Nanobody design against a tetratricopeptide repeat-containing protein

The target is a tetratricopeptide repeat-containing protein from Alphaproteobacteria.

Target sequence: MRKAADILYLLSTYAIKGQFVEKALIYSQSGHHLFPQDTRLLETYVFSLLLNGNYEKAEEVLKSTDIRSQNLDFLRLRLSMILKKTTEEKTQLARMYLST

Starting nanobody, numbered sequentially along the chain: QVQLVESGGGLVQAGGSLRLSCAASGSIALIIEMGWYRQAPGKQRELVAAIDFLGEIDYADSVKGRFTLSRDNAKNTVYLQMNSLKPEDTAVYYCNVRSRGSYWGQGTQVTVSS

In silico complex, binder last:
């Protein structure tokens, strides 16, 4: 069980660093659903949601967890800044992560 | 769209210390990794220290124990504390931010004299 969580975490992290944003979401979402109390997998899941422009889902996930960490606090701050932007600005930010 | 403001370089004697600062601004949604690379004349640019989105830090072996990277997430700023400097640390130090692409600062000269 712990080995499976470690593997999904490594796959998620590798996918994020390689900017394979769809794979990052698949691995981290599966990791979080299989290991909902693993803070690392929650962090990578939220980060992957933001990379994919899934801001509403990221907000839902962050509101539904009791888990606290410095990384999650940073992600909450980044999400709140993103949600204050106009729809046009949000679309432009999402394009920066999906194009090139 | 991303601007990097580097500071803190200069001339120092061997055994001395310097602190580099790099602040990232502009159209930055998420930073995947941020840190410092250096390039000495006639050499390839090499990693010095970098911190990723999870807060994990990777140091070059040649600087481990002497250099400390830290980050202020609220300011998108990284600091490189360089202690016990050696002449071989002489190089142009470049701030790097990985986001959608790779963004580089203009570079700051660090010169360590004997």
């Amino acid at each position: 069980m712990r080995k499976a969580a470690d593997i999904l975490y490594l796959l998620s992290t590798y996918a994020i660093k390689g900017q394979f944003v769809e794979k990052a979401l698949i691995y981290s979402q599966s990791g979080h659903h299989l290991f909902p109390q693993d803070t690392r997998l929650l962090e990578t899941y939220v980060f992957s949601l933001l990379l994919n422009g899934n801001y509403e889902k990221a907000e839902e996930v962050l509101k539904s967890t009791d888990i606290r960490s410095q990384n999650l606090d940073f992600l909450r701050l980044r999400l709140s800044m993103i949600l204050k932007k106009t729809t046009e600005e949000k679309t432009q930010l999402a394009r920066m992560y999906l194009s090139t | 769209q991303v601007q990097l403001v580097e500071s803190g370089g200069g001339l120092v004697q061997a055994g001395g210390s310097l602190r580099l600062s790099c602040a990232a601004s502009g159209s930055i949604a998420l930073i995947i990794e941020m840190g410092w690379y250096r390039q000495a004349p006639g050499k390839q640019r090499e990693l010095v220290a970098a911190i990723d989105f999870l807060g994990e830090i990777d140091y070059a072996d040649s600087v481990k124990g002497r250099f400390t990277l830290s980050r202020d997430n609220a300011k998108n700023t990284v600091y490189l504390q360089m202690n016990s400097l050696k002449p071989e640390d002489t190089a142009v130090y470049y701030c790097n931010v990985r986001s959608r692409g790779s963004y580089w600062g203009q570079g700051t000269q660090v010169t360590v004299s004997s």

All structures and binding effects described here are computed, not measured.

The first variant combines A29→L, L30→V, I32→L and R100→G, and the model suggests that it lowers affinity for the target. In the starting design, the three CDR1 residues cover a largely hydrophobic surface that includes the target's F47, L50, L51 and Y97, while R100 in CDR3 hydrogen bonds to the target's Q19, R95, M96 and S99. The variant cannot be placed reliably, and no single substitution can be blamed.

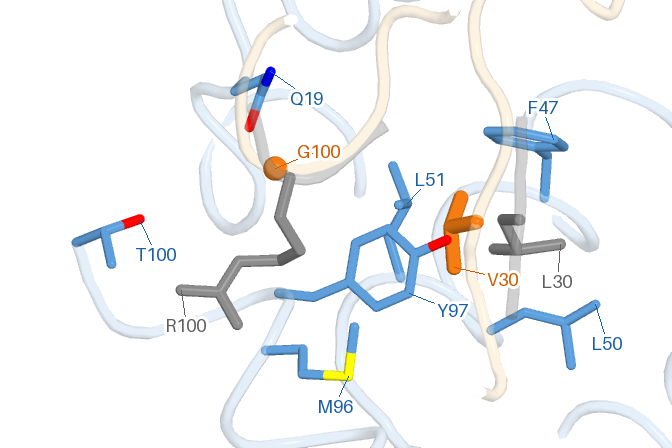
R100→G and L30→V laid onto the earlier pose near the target's Q19, F47, L50 and Y97, with old side chains gray, new ones orange and target residues blue. Here and below, any dashes link polar atoms that lie close in one sampled model; the discussion ignores those that don't recur across predictions.

With I28→F and F53→N, the binder is expected to fall far short of the starting design. I28 contributes a backbone hydrogen bond to the target's R78, and F53 in CDR2 rests against the target's I16, T44 and F47. The new binding geometry is uncertain, but a small polar asparagine would probably cover that greasy patch poorly.

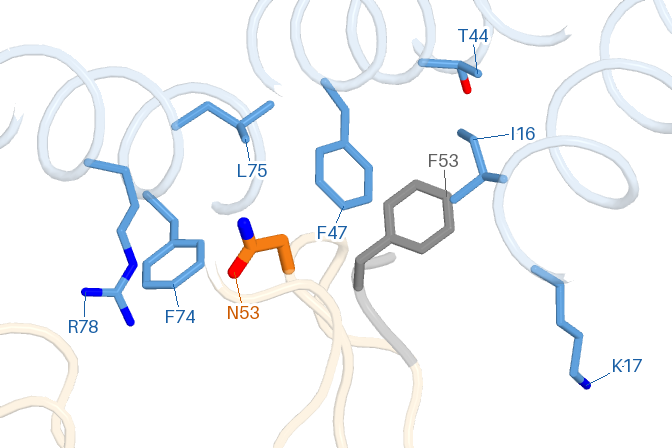
F53→N among the target's I16, T44 and F47.

The S27→M, A29→I form is predicted to perform far worse than the starting design. S27 only grazes the target's M96, whereas A29 lies against the target's L93 and Y97 and hydrogen bonds to R78 through its backbone. Both substitutions add hydrophobic bulk, but without a dependable structure the contacts do not explain the loss.

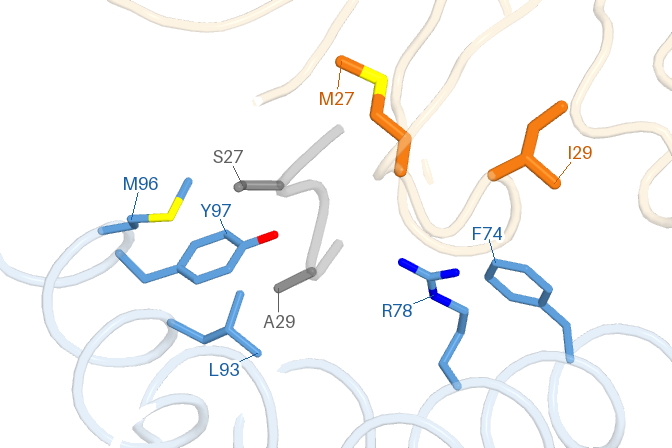
A29→I and S27→M laid onto the earlier pose near the target's R78, L93, M96 and Y97.

After R100→V alone, the modelled interface is less stable. The arginine lies along the target's M96 and Y97 and reaches the backbone of R95, M96 and S99. Valine is short, uncharged and unable to donate side-chain hydrogen bonds, which may be why the model finds no convincing placement.

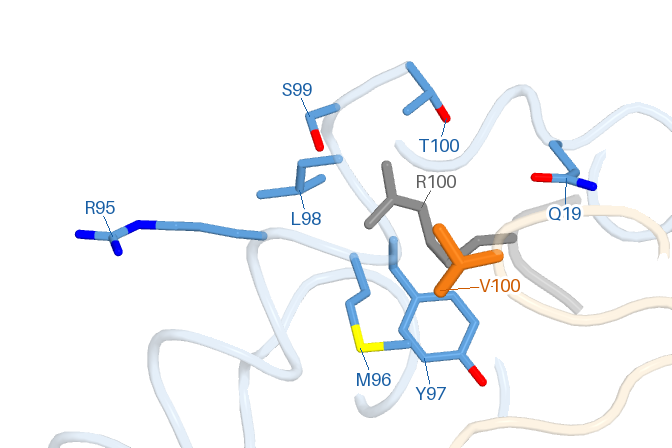
R100→V laid onto the earlier pose near the target's Q19, R95, M96 and Y97.

For R100→I, the computed verdict is detrimental. Isoleucine offers the target's M96 and Y97 more hydrocarbon than valine does, yet the complex is again poorly defined. This suggests that a branched hydrophobic group is no substitute for a long, positively charged side chain here.

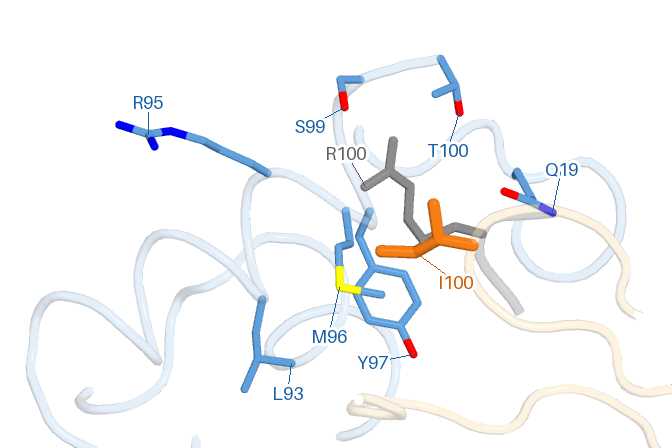
R100→I laid onto the earlier pose near the target's R95, M96, Y97 and S99.

With L30→Y, F53→L, R98→S and R100→K, the predicted complex seems far more loosely bound. Tyrosine brings a large ring to where L30 meets the target's F47, L50 and L51, leucine removes the ring at 53, and serine is probably too short to replace the hydrogen bond from R98 to the target's K17 backbone. Lysine keeps the charge at 100. No trustworthy structure emerges to separate these effects.

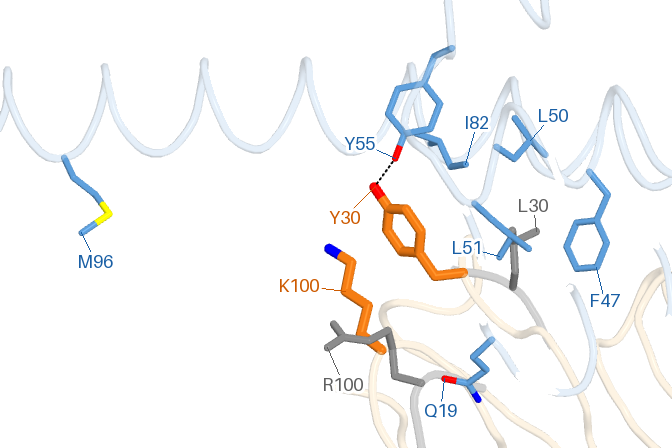
L30→Y and R100→K with the target's Q19, F47, L50, L51 and M96.

The model suggests that F53→E, G55→S, E56→W and S99→G together leave affinity much lower than before. In the starting design, G55 skims the target's N71, E56 hydrogen bonds to the target's Y9, and the binder's S99 bonds to the target's Q19 and Y97. The new arrangement is unresolved. A negative charge on the hydrophobic patch that F53 covers is one plausible cost among several.

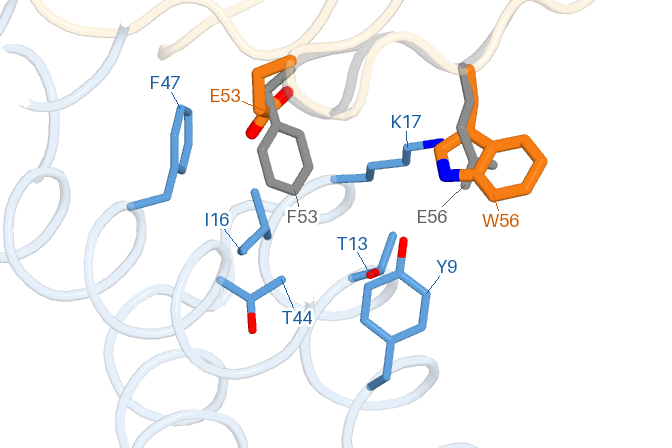
F53→E and E56→W laid onto the earlier pose near the target's Y9, I16, T44 and F47.

A binder carrying L30→I and I32→P is expected to underperform the starting design. L30 and I32 both touch the target's F47, and I32 also meets the target's K17 and Q19. Isoleucine moves the branch point at 30, and proline restricts the backbone and removes its amide hydrogen. Either could disturb CDR1, though the prediction is too uncertain to show how.

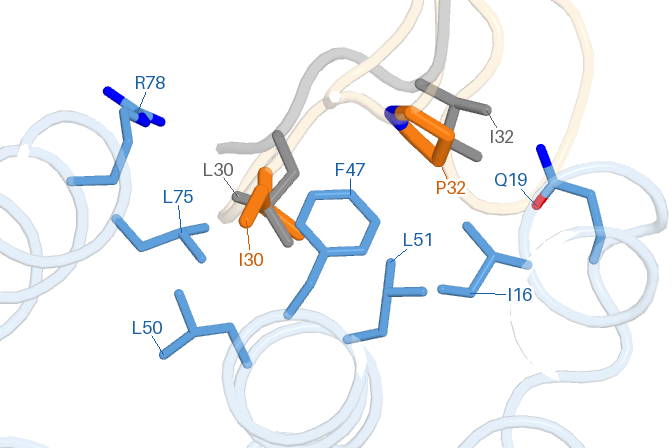
L30→I and I32→P with the target's Q19, F47, L50 and L51.

The form with S27→L, F53→P, L54→I and R100→Y performs far worse in the model and has no settled position on the target. It gives up both the ring at 53 and the charge at 100. It also alters L54, which leans on the target's Y9 and T44 and makes a backbone hydrogen bond to N71. Any of these changes could contribute.

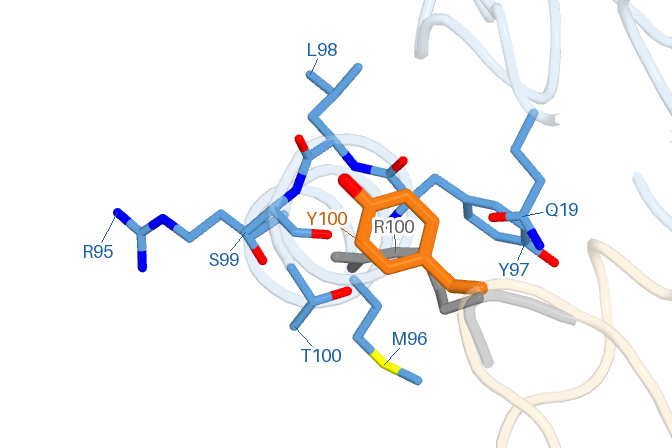
R100→Y laid onto the earlier pose near the target's Q19, R95, M96 and Y97.

After L30→V and F53→N, the predicted interface is much less stable. Both original residues press against the target's F47, and both replacements are smaller. No reliable geometry is available, but F53→N has now appeared in two large losses with different partners, which makes it the likelier suspect.

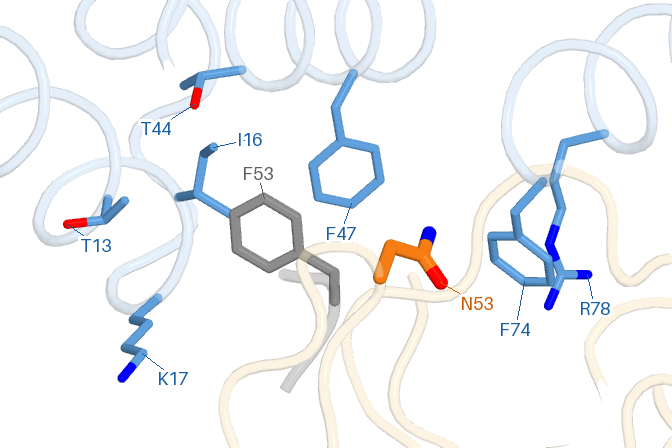
F53→N near the target's T13, I16, T44 and F47.

For I31→Y, I32→M, L54→V and S99→G, the computed verdict is strongly detrimental. I31 only brushes the target's F47, so tyrosine adds a large ring at a marginal contact. The other substitutions reshape residues that meet the target's K17, Q19, Y9 and Y97. The binder cannot be positioned with confidence, and the cause stays open.

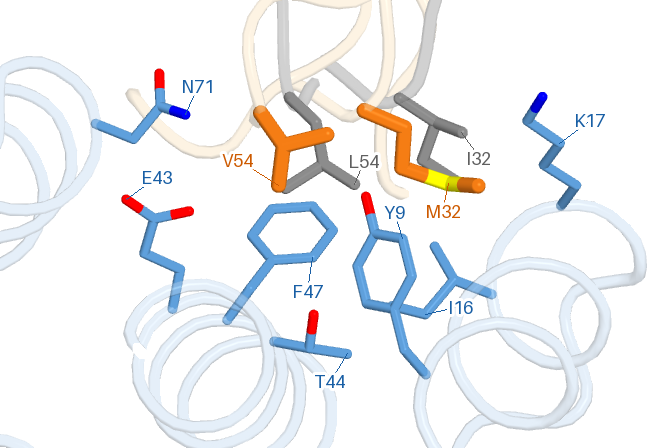
I32→M and L54→V with the target's Y9, K17, T44 and F47.

With S27→E, I32→S, F53→L and R98→Q, the modelled complex seems more loosely bound. The substitutions at 32 and 53 reduce the hydrophobic surface available to the target's F47, and glutamine shortens the side chain that reaches the target's K17 backbone. These are only possible reasons, since the variant's own contacts are uncertain.

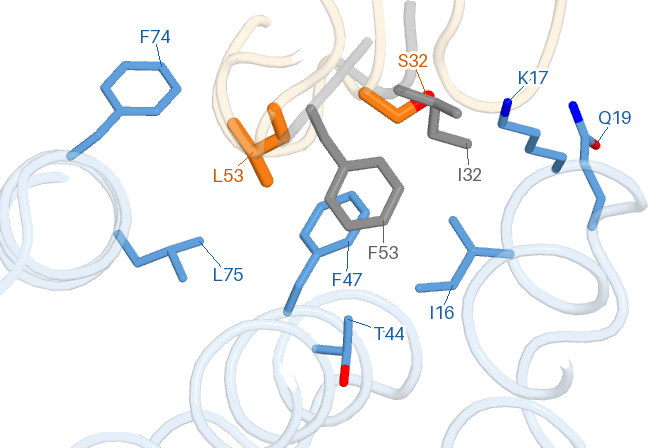
F53→L and I32→S with the target's I16, K17, Q19 and F47.

The model suggests that A29→L with R100→K raises affinity, and this variant becomes the best design so far. L29 keeps the backbone hydrogen bond to the target's R78 but loses alanine's contacts with L93 and Y97. K100 gives up the arginine's network and just grazes the target's Q19. The backbone bonds from I28 to the target's R78 and from L30 to the target's Y97 also disappear. The contacts therefore do not explain the gain, and neither substitution can claim it alone. Both are carried forward, and both appeared earlier in losing combinations, so a poor combined result need not rule out each member.

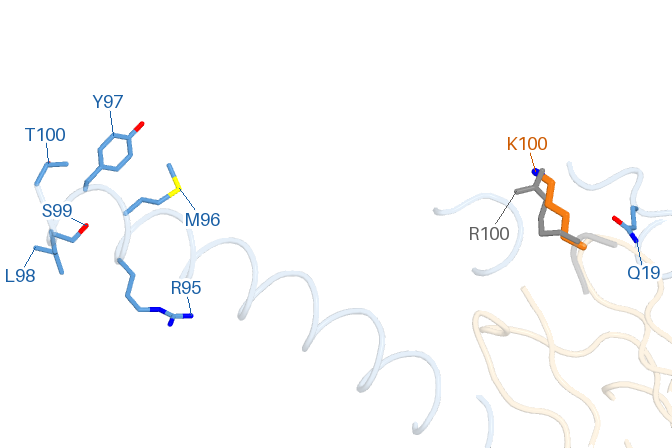
R100→K near the target's Q19, R95, M96 and Y97.

With K100→Q, the binder is expected to trail the best design so far by a wide margin. It adopts a different pose, in which Q100 lightly touches the target's Y9 and N71, whereas K100 sat by Q19. Together with the valine and isoleucine results, this suggests that a positive charge at 100 helps orient the binder, even when it makes little direct contact.

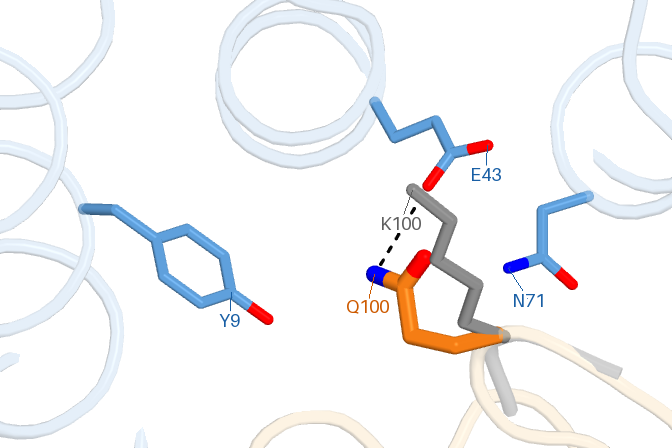
K100→Q near the target's Y9, E43 and N71, with the old binder laid onto the new pose.

The F53→M form is predicted to perform far worse than the best design so far, and its placement is unreliable. Methionine is hydrophobic and similar in size to phenylalanine, but flexible and not aromatic. This single substitution suggests that the target's I16, T44 and F47 prefer a flat, rigid ring.

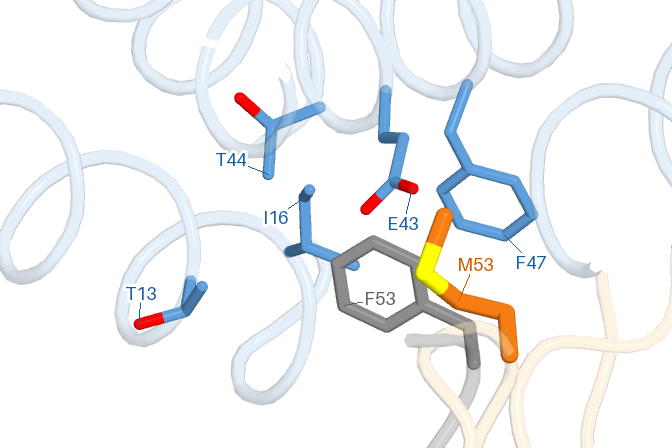
F53→M with the target's I16, T44 and F47.

After I31→V, D52→Y, L54→I and G101→L, the modelled interface is less stable. Y52 still touches the target's K17 but cannot form the aspartate's salt bridge, and I32 loses its contact with K17. V31 and I54 keep their predecessors' contacts, while L101 makes no lasting one. L30 regains its hold on the target's Y97 and K100 meets the target's M96, without rescuing the design. The lost salt bridge is a plausible cause, though it is not tested alone.

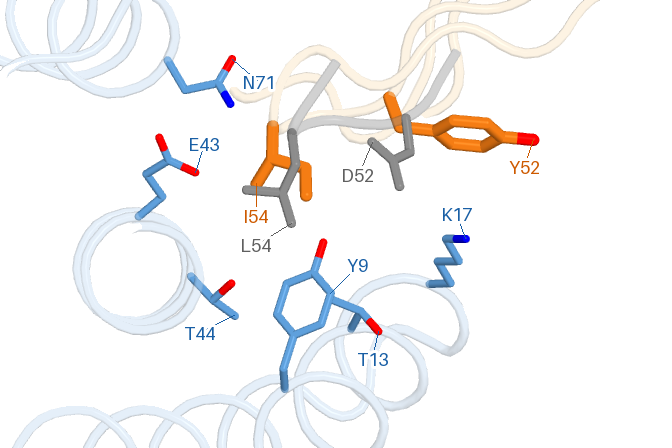
L54→I and D52→Y with the target's Y9, K17, T44 and N71.

For L30→V, L54→N, G101→R and S102→D, the computed verdict is beneficial, and all four enter the best design so far. V30 covers the target's F47, L50 and L51 as leucine did. N54 trades hydrophobic contact with the target's Y9 and a backbone bond to N71 for a hydrogen bond to Y9. R101, like the glycine, only skims the target's Q19, but D102 and R98 both gain hydrogen bonds to it. I32 leaves Q19 and picks up the target's L51, and K100 settles against the target's V21. Giving the polar Q19 polar partners may account for the gain, but no substitution is isolated.

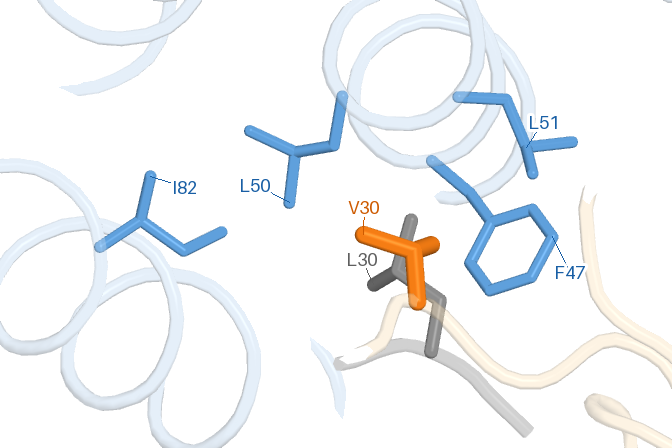
L30→V with the target's F47, L50, L51 and I82.

With F53→Y, the predicted complex seems more tightly bound, and the substitution is kept. Tyrosine preserves the ring against the target's I16 and F47 while losing contact with T13. Elsewhere, the binder's G26 gains a backbone hydrogen bond to the target's K85, and N54 loses its bond to the target's Y9. The new hydroxyl has no evident partner, so the benefit may come from a small shift in how the binder sits.

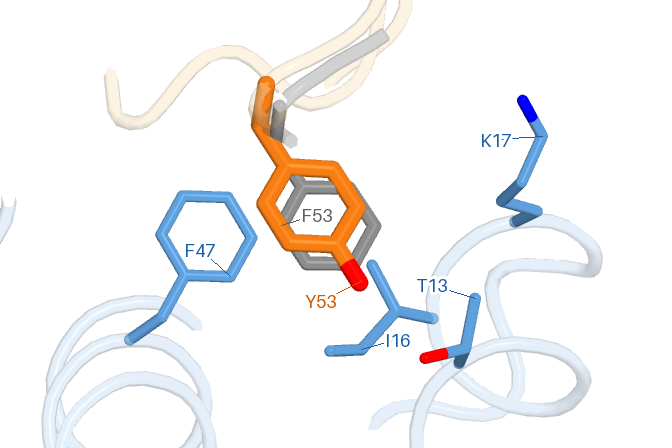
F53→Y with the target's T13, I16, K17 and F47.

The best design overall carries A29→L, L30→V, F53→Y, L54→N, R100→K, G101→R and S102→D. It is predicted to bind far better than the starting design, and its interface is modelled with confidence.

Final sequence: QVQLVESGGGLVQAGGSLRLSCAASGSILVIIEMGWYRQAPGKQRELVAAIDYNGEIDYADSVKGRFTLSRDNAKNTVYLQMNSLKPEDTAVYYCNVRSKRDYWGQGTQVTVSS

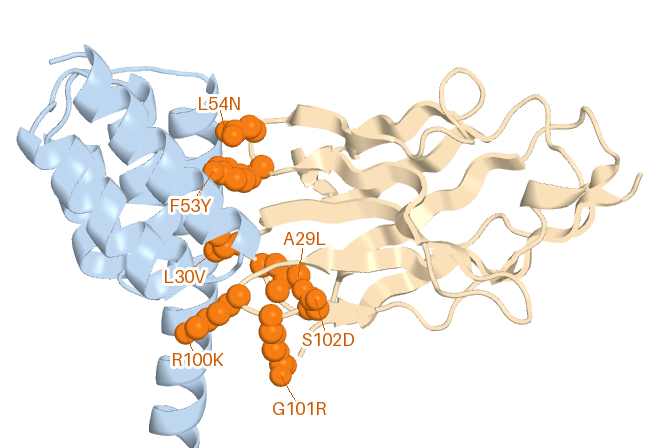
The whole final complex, with the target pale blue, the binder pale orange and side chains that differ from the start as orange spheres.

The predictions favor a binder that covers the target's hydrophobic helical surface with aliphatic CDR1 side chains and an aromatic ring from CDR2. The binder's V30 and I32 cover the target's F47 and L51, with V30 extending to L50 and I32 to I16, while I28 meets the target's M81 and I82. Position 53 shows the clearest preference: tyrosine does best against the target's I16 and F47, followed by phenylalanine. Every variant with a nonaromatic residue there fares worse, although only methionine is tested alone.

Around this core, the predictions favor polar partners. The binder's D52 forms a salt bridge with the target's K17, R98 bonds to the K17 backbone, and R98, D102 and the S99 backbone all bond to the target's Q19. The binder's framework residues N73 and N76 bond to the target's R78, and the G26 backbone bonds to the target's K85. Position 100, which ends up beside the target's V21, appears to need a long, positively charged side chain, while the starting contacts with the target's M96 and Y97 seem dispensable. The changes to avoid are removing the ring at 53, neutralizing position 100 and, on weaker evidence, giving up the acid at 52 or the arginine at 98.